# Nanobody substitutions against a Bacteroidota acyl-CoA thioesterase

The starting design is a nanobody that rests its three binding loops, CDR1 to CDR3, on strands and neighbouring loops of an acyl-CoA thioesterase from Bacteroidota. All structures and binding outcomes here are computed, and none has been tested by experiment.

Target sequence: MNYDTFTLNITVNSTHIDDMQHVNNVVYLQWVQEVALAHWNTVNEDIRKKYNWVALRHEIDYKSQGFVGDELIAQTWVHSFEGVKSIRMVQIIRTTDNKLLAEARSTWCLLNAANNRPTKVPDEIRNSIHAEV

Starting nanobody: QVQLQESGGGLVQAGGSLRLSCAAAGRTSGVYTMGWFRQAPGKEREFVGTMVLLNGSTYYADSVKGRFIISRDNAKNTVYLQMNSLKPEDTAVYYCAASFTDRERGEPVYYWGQGTQVTVSS

The predicted pose of the binder on its target:
């Protein structure tokens, strides 16, 4: 699948750090959700208003520790759409050594905003995030 | 695959300046940093500096801070390394590196250029 990649910068500061002096594991999940929302917010508002996404599952692996002052990116892409669902990948990477700190696989369900019922992912959403060749 | 082409290497006197270029071609979608490493004979390849493409932020190894400047050309998918106040210890092969996520392997990787020789003489 060749859906586009969306990226956010993250600078690690003291609010992200637990008592063990590294990034709290819950903070990685917050970043996973933030980058997914930021990617969705790039879609045309007329499309976005018709739909809501709800998370059904987040699977996150913690690969390496992050520290105050680290410069990270959160990079995300849709792996696939299956009926009413999308599978989204996120990687959180330290830019100075290209080290993967965490990765996530999230399952999202698309709802029709008018009635809050699951709806099949339409071509207008698929086309909004399709990567250029 | 992204392809990287370095240029601008050569011989320069200590205290001089040199500007390296790295042009990216092919699939550049998903590249999130472009930067530079160097390798002197018999030594490990070492980080020189990098630019985060999203916002232009730059980061440098301590050994080059204040002397080397990374910039980019908005129109040409090209990143530059301006090397000022060059020292003999800066002599190395300089490699352009682009960071990219290999979705099949599920991990971040570098794509490397072929390298360009910089020689700084006394």
């Amino acid at each position: 699948m060749n859906y586009d990649t969306f990226t956010l910068n993250i600078t690690v500061n003291s609010t992200h750090i637990d008592d063990m002096q590294h990034v709290n594991n819950v903070v990685y999940l917050q970043w996973v959700q933030e980058v997914a929302l930021a990617h969705w917010n790039t879609v045309n508002e007329d499309i976005r208003k018709k739909y809501n996404w709800v998370a059904l599952r987040h699977e996150i692996d913690y690969k390496s520790q992050g520290f105050v002052g680290d410069e990270l990116i959160a990079q995300t892409w849709v792996h696939s759409f299956e009926g009413v669902k999308s599978i989204r990948m996120v990687q959180i990477i330290r830019t100075t050594d290209n080290k993967l700190l965490a990765e996530a696989r999230s399952t999202w369900c698309l709802l029709n905003a008018a009635n809050n019922r699951p709806t099949k992912v339409p071509d207008e959403i698929r086309n909004s995030i399709h990567a250029e060749v | 695959q992204v392809q990287l082409q370095e240029s601008g290497g050569g011989l320069v006197q200590a205290g001089g300046s040199l500007r390296l270029s790295c042009a990216a071609a092919g699939r550049t979608s998903g590249v999130y940093t472009m930067g530079w490493f160097r390798q002197a004979p018999g030594k490990e390849r070492e980080f020189v500096g990098t630019m985060v493409l999203l916002n232009g932020s730059t980061y440098y190894a301590d050994s080059v801070k204040g002397r080397f400047i990374i910039s980019r050309d908005n129109a040409k998918n090209t990143v530059y390394l301006q090397m000022n106040s060059l020292k003999p210890e800066d002599t190395a092969v300089y490699y352009c590196a682009a960071s990219f996520t290999d979705r099949e392997r599920g991990e971040p990787v570098y794509y490397w250029g072929q390298g360009t020789q910089v020689t700084v003489s006394s």

Numbering runs sequentially along each chain and follows no antibody scheme. In CDR1, Y32 lies against the target's I73, Q75 and I93. CDR2 meets the target around T7, N9, E71 and T95, while CDR3 stretches from the target's Y3 and W77 across Q91 to N98 and L100. Each round alters the current lead, the best design so far, and is judged against it.

## Y to F at position 32 and S to G at position 99

Besides its packing, the binder's Y32 hydrogen-bonds to the target's N98, which S99 in CDR3 only grazes. Does this pair of substitutions make the binder less effective?

No, it is predicted to be more effective, and the variant becomes the current lead. F32 keeps the packing and rests on N98 without the hydrogen bond, while G99 still only brushes N98. The pose shifts, bringing the binder's T50 onto the target's T95 in place of T33 and V52. Trimming these side chains may let the loops settle better, but neither substitution can be credited separately.

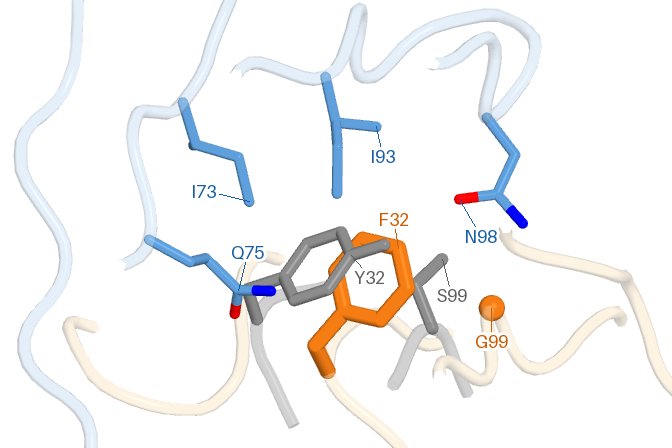
Y to F at position 32 and S to G at position 99, with old side chains gray, new ones orange and the target's I73, Q75, I93 and N98 blue. The close-ups each come from a single predicted structure, whose polar contacts are dashed; the text goes by what most predictions agree on, which may be fewer bonds.

## Y to D at position 59

Y59 in CDR2 lies against the target's E71 and T95. How would you characterise the impact of aspartate here on the bound state?

The modelled bound state is greatly destabilised. D59 touches E71 but no longer T95, and the binder's E107 leaves the target's L100. Placing a negative charge beside E71 probably causes repulsion.

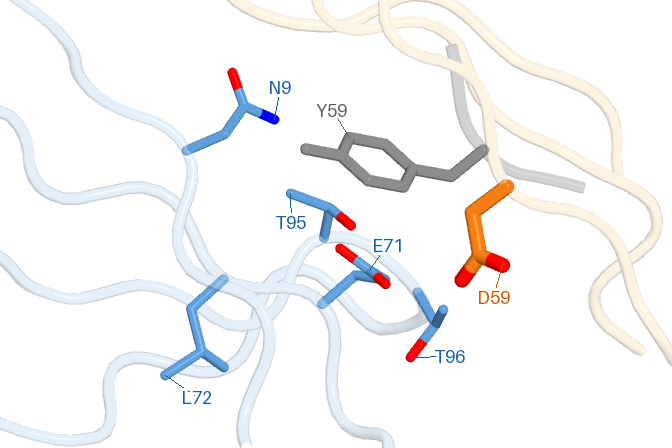
Y to D at position 59, with the target's N9, E71, T95 and T96.

## R to L at position 103

R103 in CDR3 lies on the target's W77 and hydrogen-bonds to N2, T5 and the backbone of Y3. If the current lead acquires leucine here, which way would binding move?

Sharply downward, by prediction, and no reliable pose emerges. Leucine has neither arginine's reach nor its hydrogen-bond donors, so it probably cannot hold the start of the target chain.

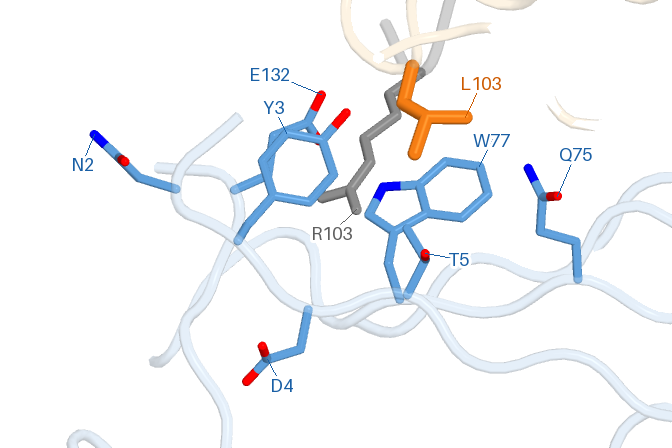
R to L at position 103, with the target's N2, Y3, T5 and W77.

## R to F at position 103

The current lead retains R103, with its hydrogen bonds and its contact with the target's W77. Is phenylalanine a neutral change as far as binding goes?

No, it is predicted to be highly detrimental. A ring could in principle stack on tryptophan, but F103 lies against the target's Q91 instead, and the binder's T50 loses T95. An aromatic surface seems unable to replace arginine's polar tip.

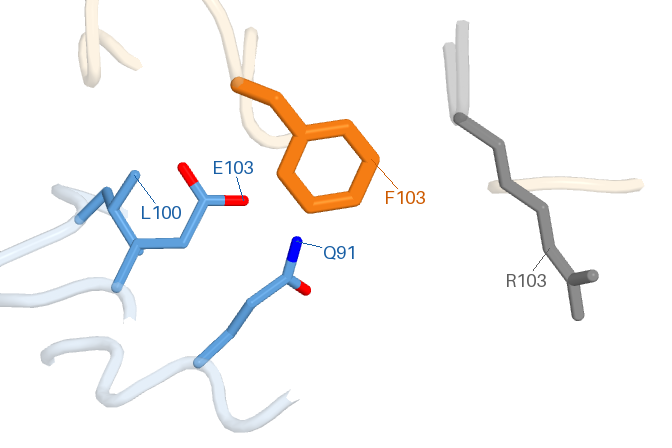
R to F at position 103 near the target's Q91, L100 and E103, with the old binder laid onto the new pose.

## V to A at position 52 and E to F at position 107

V52 in CDR2 touches the target's I73, and E107 in CDR3 rests on its L100. Does a variant with alanine and phenylalanine at these sites bind more tightly?

No, predicted binding is far weaker, with no dependable placement on the target. Shrinking the valine may leave a gap, and the new ring may crowd CDR3, but either or both could be responsible.

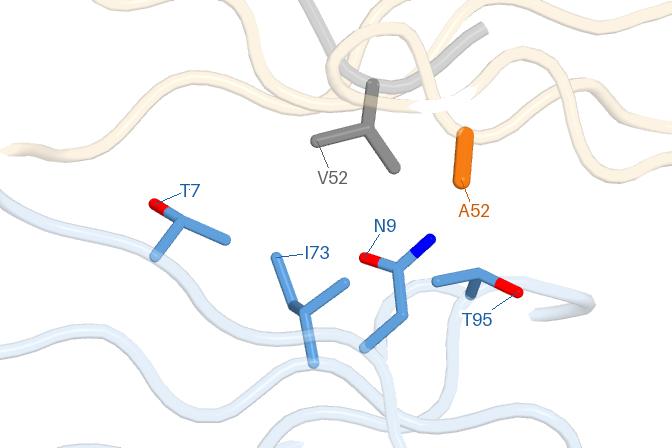
V to A at position 52, with the target's T7, N9, I73 and T95.

## S to R at position 57 and Y to F at position 110

S57 in CDR2 hydrogen-bonds to the target's N9. Y110 in CDR3 lies against the target's D97 and N98 and hydrogen-bonds to the N98 backbone. Do arginine and phenylalanine here make the binder less effective?

Yes, much less effective in the prediction. Both new residues touch the same partners without the hydrogen bonds. The binder's P108 gains contact with N98, while E107 leaves L100. The missing hydroxyls are a plausible cause, though their effects cannot be separated.

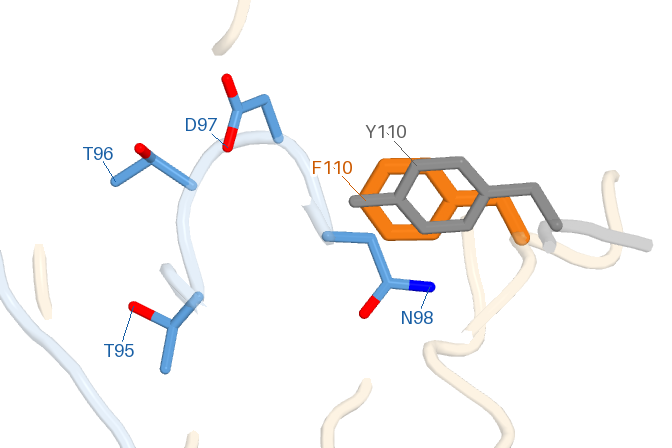
Y to F at position 110, with the target's T95, T96, D97 and N98.

## Y to W at position 110

The binder's Y110 again starts against the target's D97 and N98, bonded to the latter's backbone. What does tryptophan do to the bound state?

It is expected to destabilise it severely. W110 keeps the packing but not the hydrogen bond, and although the binder's P108 reaches N98, its T50 and Y59 both lose the target's T95. This polar loop may value a well-placed hydroxyl over a larger ring.

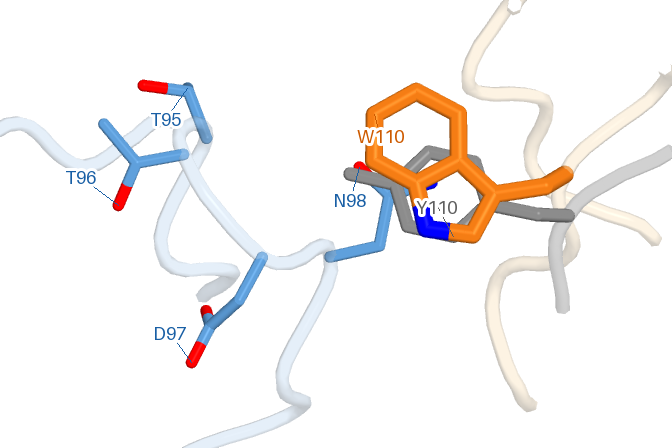
Y to W at position 110, with the target's T95, T96, D97 and N98.

## S to G at position 57 and P to R at position 108

The binder's S57 hydrogen-bonds to the target's N9, and P108 in CDR3 nestles against its I93 and L100. Were the current lead to acquire glycine and arginine here, where would binding go?

Far downward, most likely, as the model finds no convincing pose. Glycine removes a hydroxyl, while arginine trades a rigid ring for a long, charged chain on a hydrophobic patch. Either might explain the result.

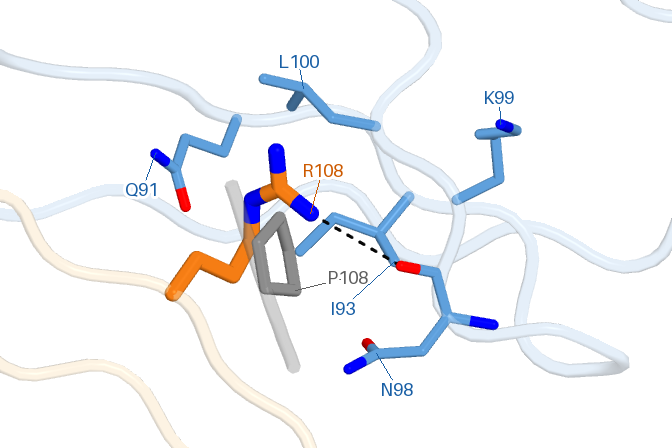
P to R at position 108, with the target's Q91, I93, N98 and L100.

## L to A at position 54

L54 in CDR2 contacts the target's T5 and T7. Is shortening it to alanine neutral for binding?

No, it is predicted to be beneficial, and this variant takes over as the current lead. A54 touches only T7, and the binder's Y59 gains a hydrogen bond to the target's N9. The smaller side chain may let CDR2 sit more comfortably along this strand.

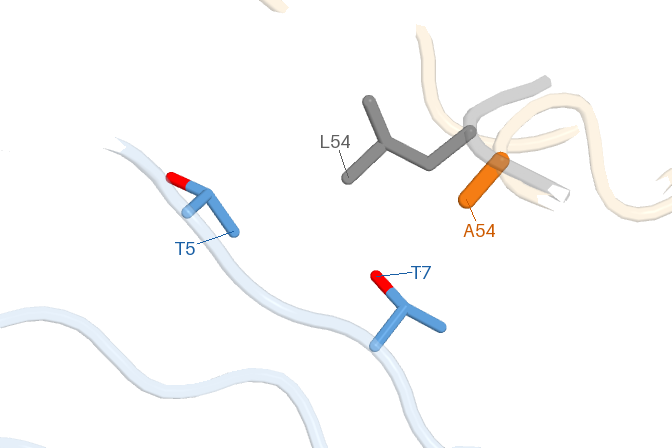
L to A at position 54, with the target's T5 and T7.

## V to T at position 52

The binder's V52 sits against the target's I73. Does threonine, similar in shape but polar, give tighter binding?

No, computed binding is weaker. T52 leaves I73 and hydrogen-bonds to the target's N9, while the binder's S57 and Y59 lose their bonds to that residue. Y59 picks up the target's T96, and F32 loses N98. The new hydroxyl seems to compete for an already satisfied partner at the cost of a hydrophobic contact.

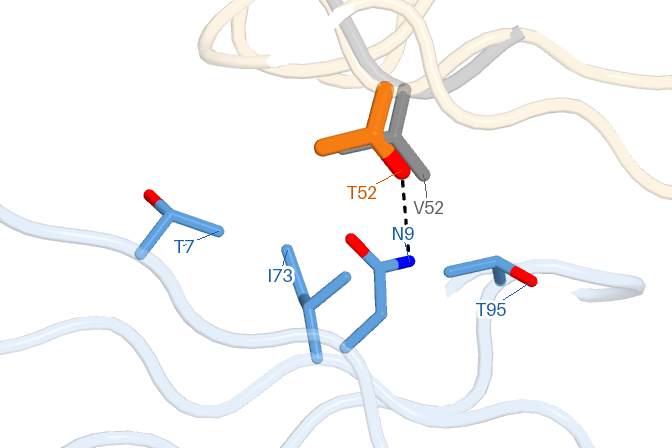
V to T at position 52, with the target's T7, N9, I73 and T95.

## G to H at position 99

The binder's G99 makes only glancing contact with the target's N98. Does histidine here make the binder less effective?

Yes, it is predicted to be far less effective, and its position on the target becomes uncertain. The slight original contact does not explain this. There may be no room for a ring, or CDR3 may benefit from glycine's flexibility.

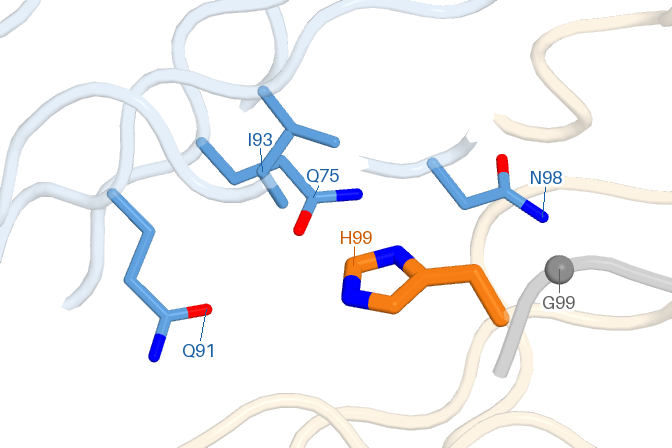
G to H at position 99, with the target's Q75, Q91, I93 and N98.

## R to S at position 103

The binder's R103 still links the target's N2, Y3 and T5 with W77. How does serine affect the bound state?

The computed bound state is heavily destabilised, leaving no trustworthy pose. Serine can form hydrogen bonds, but it is probably much too short to span these partners.

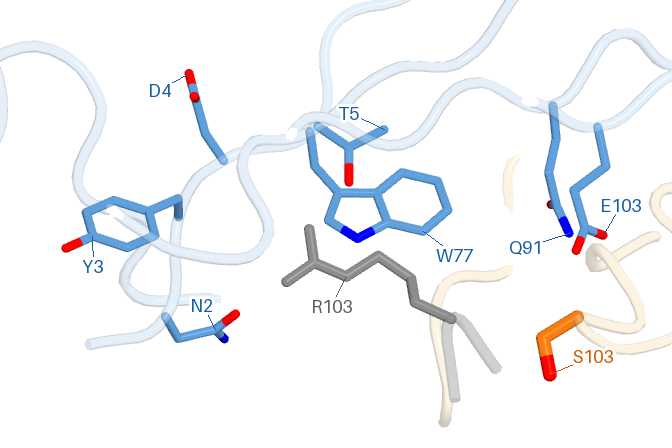
R to S at position 103 near the target's N2, Y3, T5 and W77, with the variant laid onto the earlier design's pose.

## Y to H at position 59

The binder's Y59 now hydrogen-bonds to the target's N9 as well as touching E71 and T95. With histidine in its place, which direction would binding move?

Probably nowhere: the prediction stays about flat, and the current lead keeps tyrosine. H59 retains only E71, and the binder's E107 loses the target's L100. Aspartate was left with the same contact and fared far worse, which suggests that its charge mattered more than the lost packing.

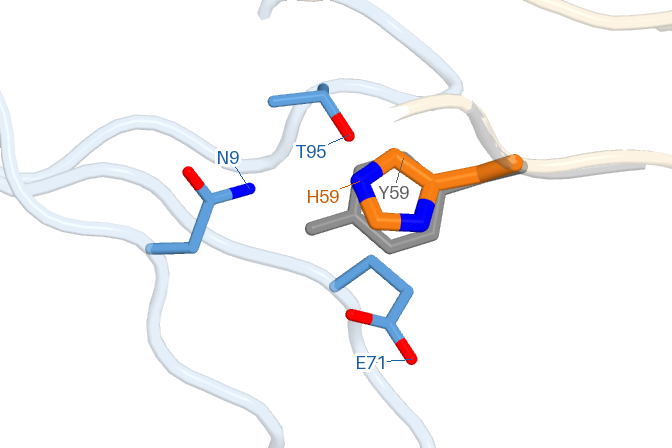
Y to H at position 59, with the target's N9, E71 and T95.

## G to Y at position 99

G99 in the binder hardly reaches the target's N98. Is tyrosine a neutral replacement?

No, it is expected to be very detrimental, and the binder finds no well-defined pose. Together with the histidine result, this suggests that the base of CDR3 cannot accommodate a bulky side chain.

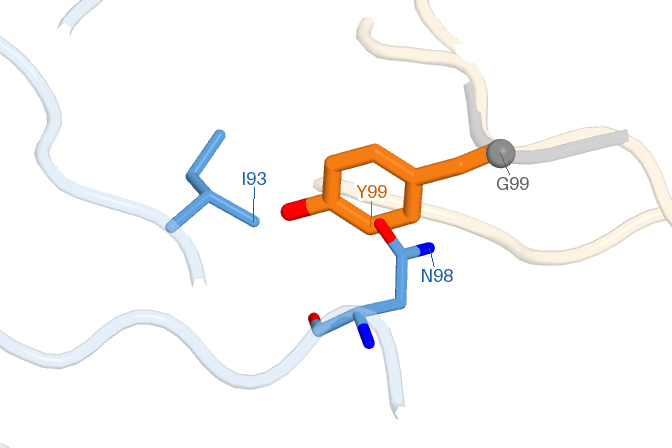
G to Y at position 99 near the target's I93 and N98, with the variant laid onto the earlier design's pose.

## R to F at position 103, alongside A54

The binder's R103 holds the same partners on the target: N2, Y3, T5 and W77. Now that the current lead carries A54, does phenylalanine bind more tightly?

No, predicted binding is again far weaker. F103 makes no consistent contact, and the backbone of the binder's V109 loses its hydrogen bond to the target's N98. The change in CDR2 apparently does nothing to relieve the dependence on arginine.

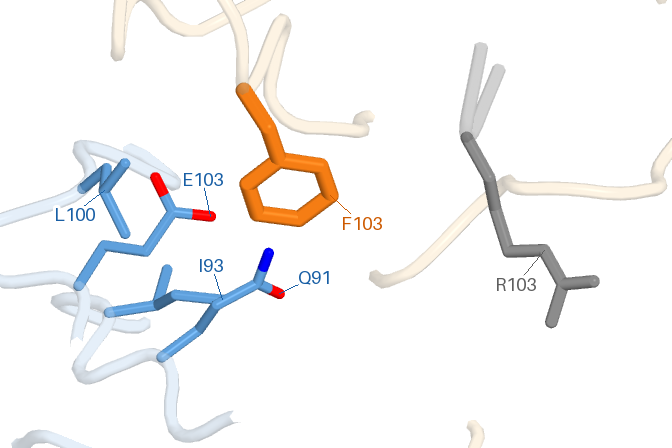
R to F at position 103 near the target's Q91, I93, L100 and E103, with the old binder laid onto the new pose.

## N to S at position 55 and Y to L at position 59

N55 and Y59 in CDR2 both hydrogen-bond to the target's N9, and Y59 also meets E71 and T95. Do serine and leucine here leave the binder less effective?

Yes, less effective according to the model. S55 keeps its bond to N9, but L59 cannot make one, and the binder's S57 loses its own. L59 lies against E71 and T96. Weaker hydrogen bonding around N9 may contribute, though neither substitution is tested alone.

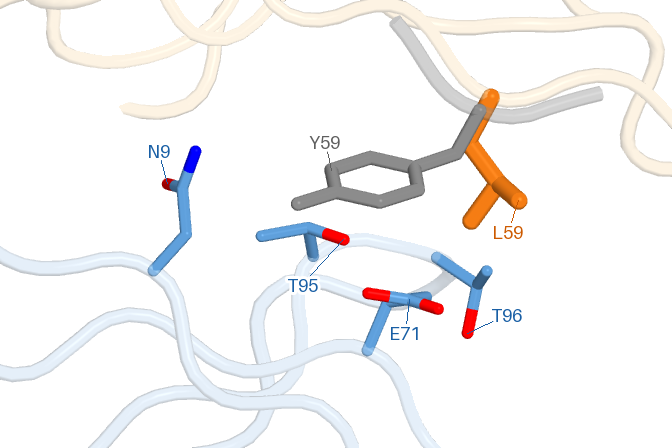
Y to L at position 59, with the target's N9, E71, T95 and T96.

## A to V at position 54 and R to G at position 103

The binder's A54 touches the target's T7, while R103 engages N2, Y3, T5 and W77. What is the impact of valine and glycine on the bound state?

The predicted bound state is much less stable, with no credible pose. Losing arginine is the likelier cause, given the other results at position 103, so little can be concluded about V54.

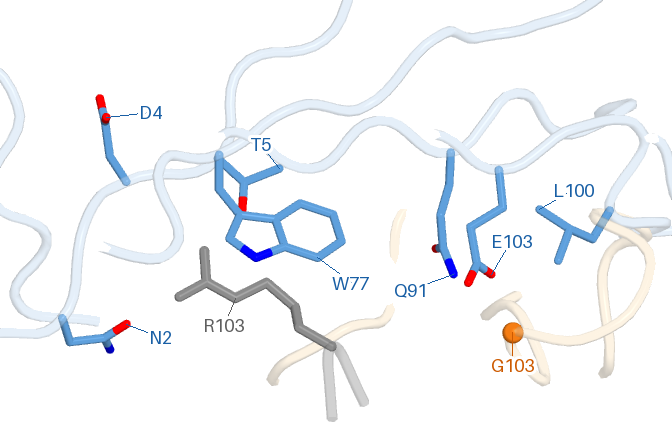
R to G at position 103 near the target's N2, T5, W77 and Q91, with the variant laid onto the earlier design's pose.

## Y to S at position 110

The binder's Y110 covers the target's D97 and N98 and hydrogen-bonds to the N98 backbone. If the current lead acquires serine here, which way would binding move?

Upward, by prediction, making this the current lead. S110 gives up the ring's packing but hydrogen-bonds to N98. The binder's T33 also bonds to N98 and touches the target's T95, and E107 forms a salt bridge with the target's K63, although V109 loses its backbone bond to N98. A compact hydroxyl seems to keep the polar link while letting nearby residues approach.

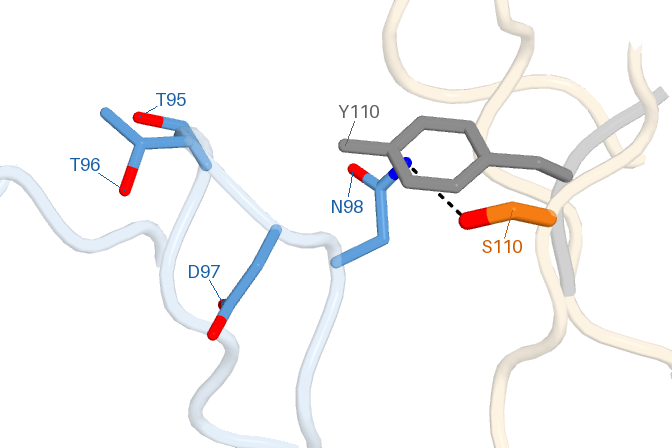
Y to S at position 110, with the target's T95, T96, D97 and N98.

## What this target wants from a binder

The best design overall carries F32, A54, G99 and S110, and its predicted binding is far better than that of the starting design.

Final nanobody: QVQLQESGGGLVQAGGSLRLSCAAAGRTSGVFTMGWFRQAPGKEREFVGTMVLANGSTYYADSVKGRFIISRDNAKNTVYLQMNSLKPEDTAVYYCAAGFTDRERGEPVSYWGQGTQVTVSS

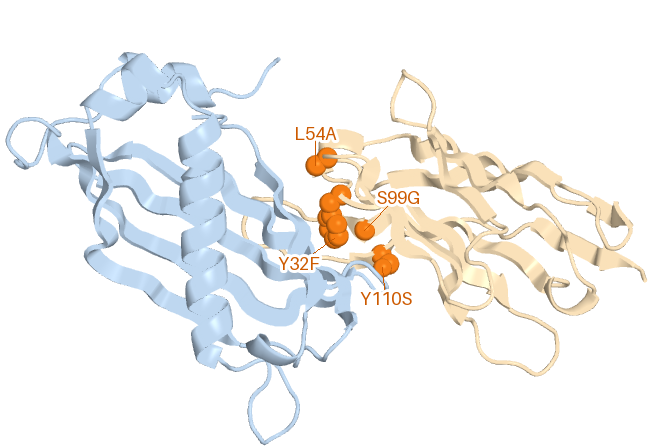
The whole final complex, with the target pale blue, the binder pale orange and side chains that differ from the start as orange spheres.

The predictions favor arginine at binder position 103, long enough to lie on the target's W77 and hydrogen-bond to the Y3 backbone. Every replacement tried there fares far worse. They also favor nonpolar side chains over the target's I73, I93 and L100, supplied by F32, V52 and P108, although of these only position 52 is probed alone.

Around that patch, the modelled interface is largely polar. The binder's N55, S57 and Y59 hydrogen-bond to the target's N9, T101 and the G106 backbone to Q91, and T33 and S110 to N98, while E107 pairs with K63. Histidine is tolerated at position 59.

Small residues are favored at binder positions 54, 99 and 110, with a hydroxyl at 110. The predictions argue against rings at 99, tryptophan at 110, threonine at 52 and a negative charge at 59, beside the target's E71.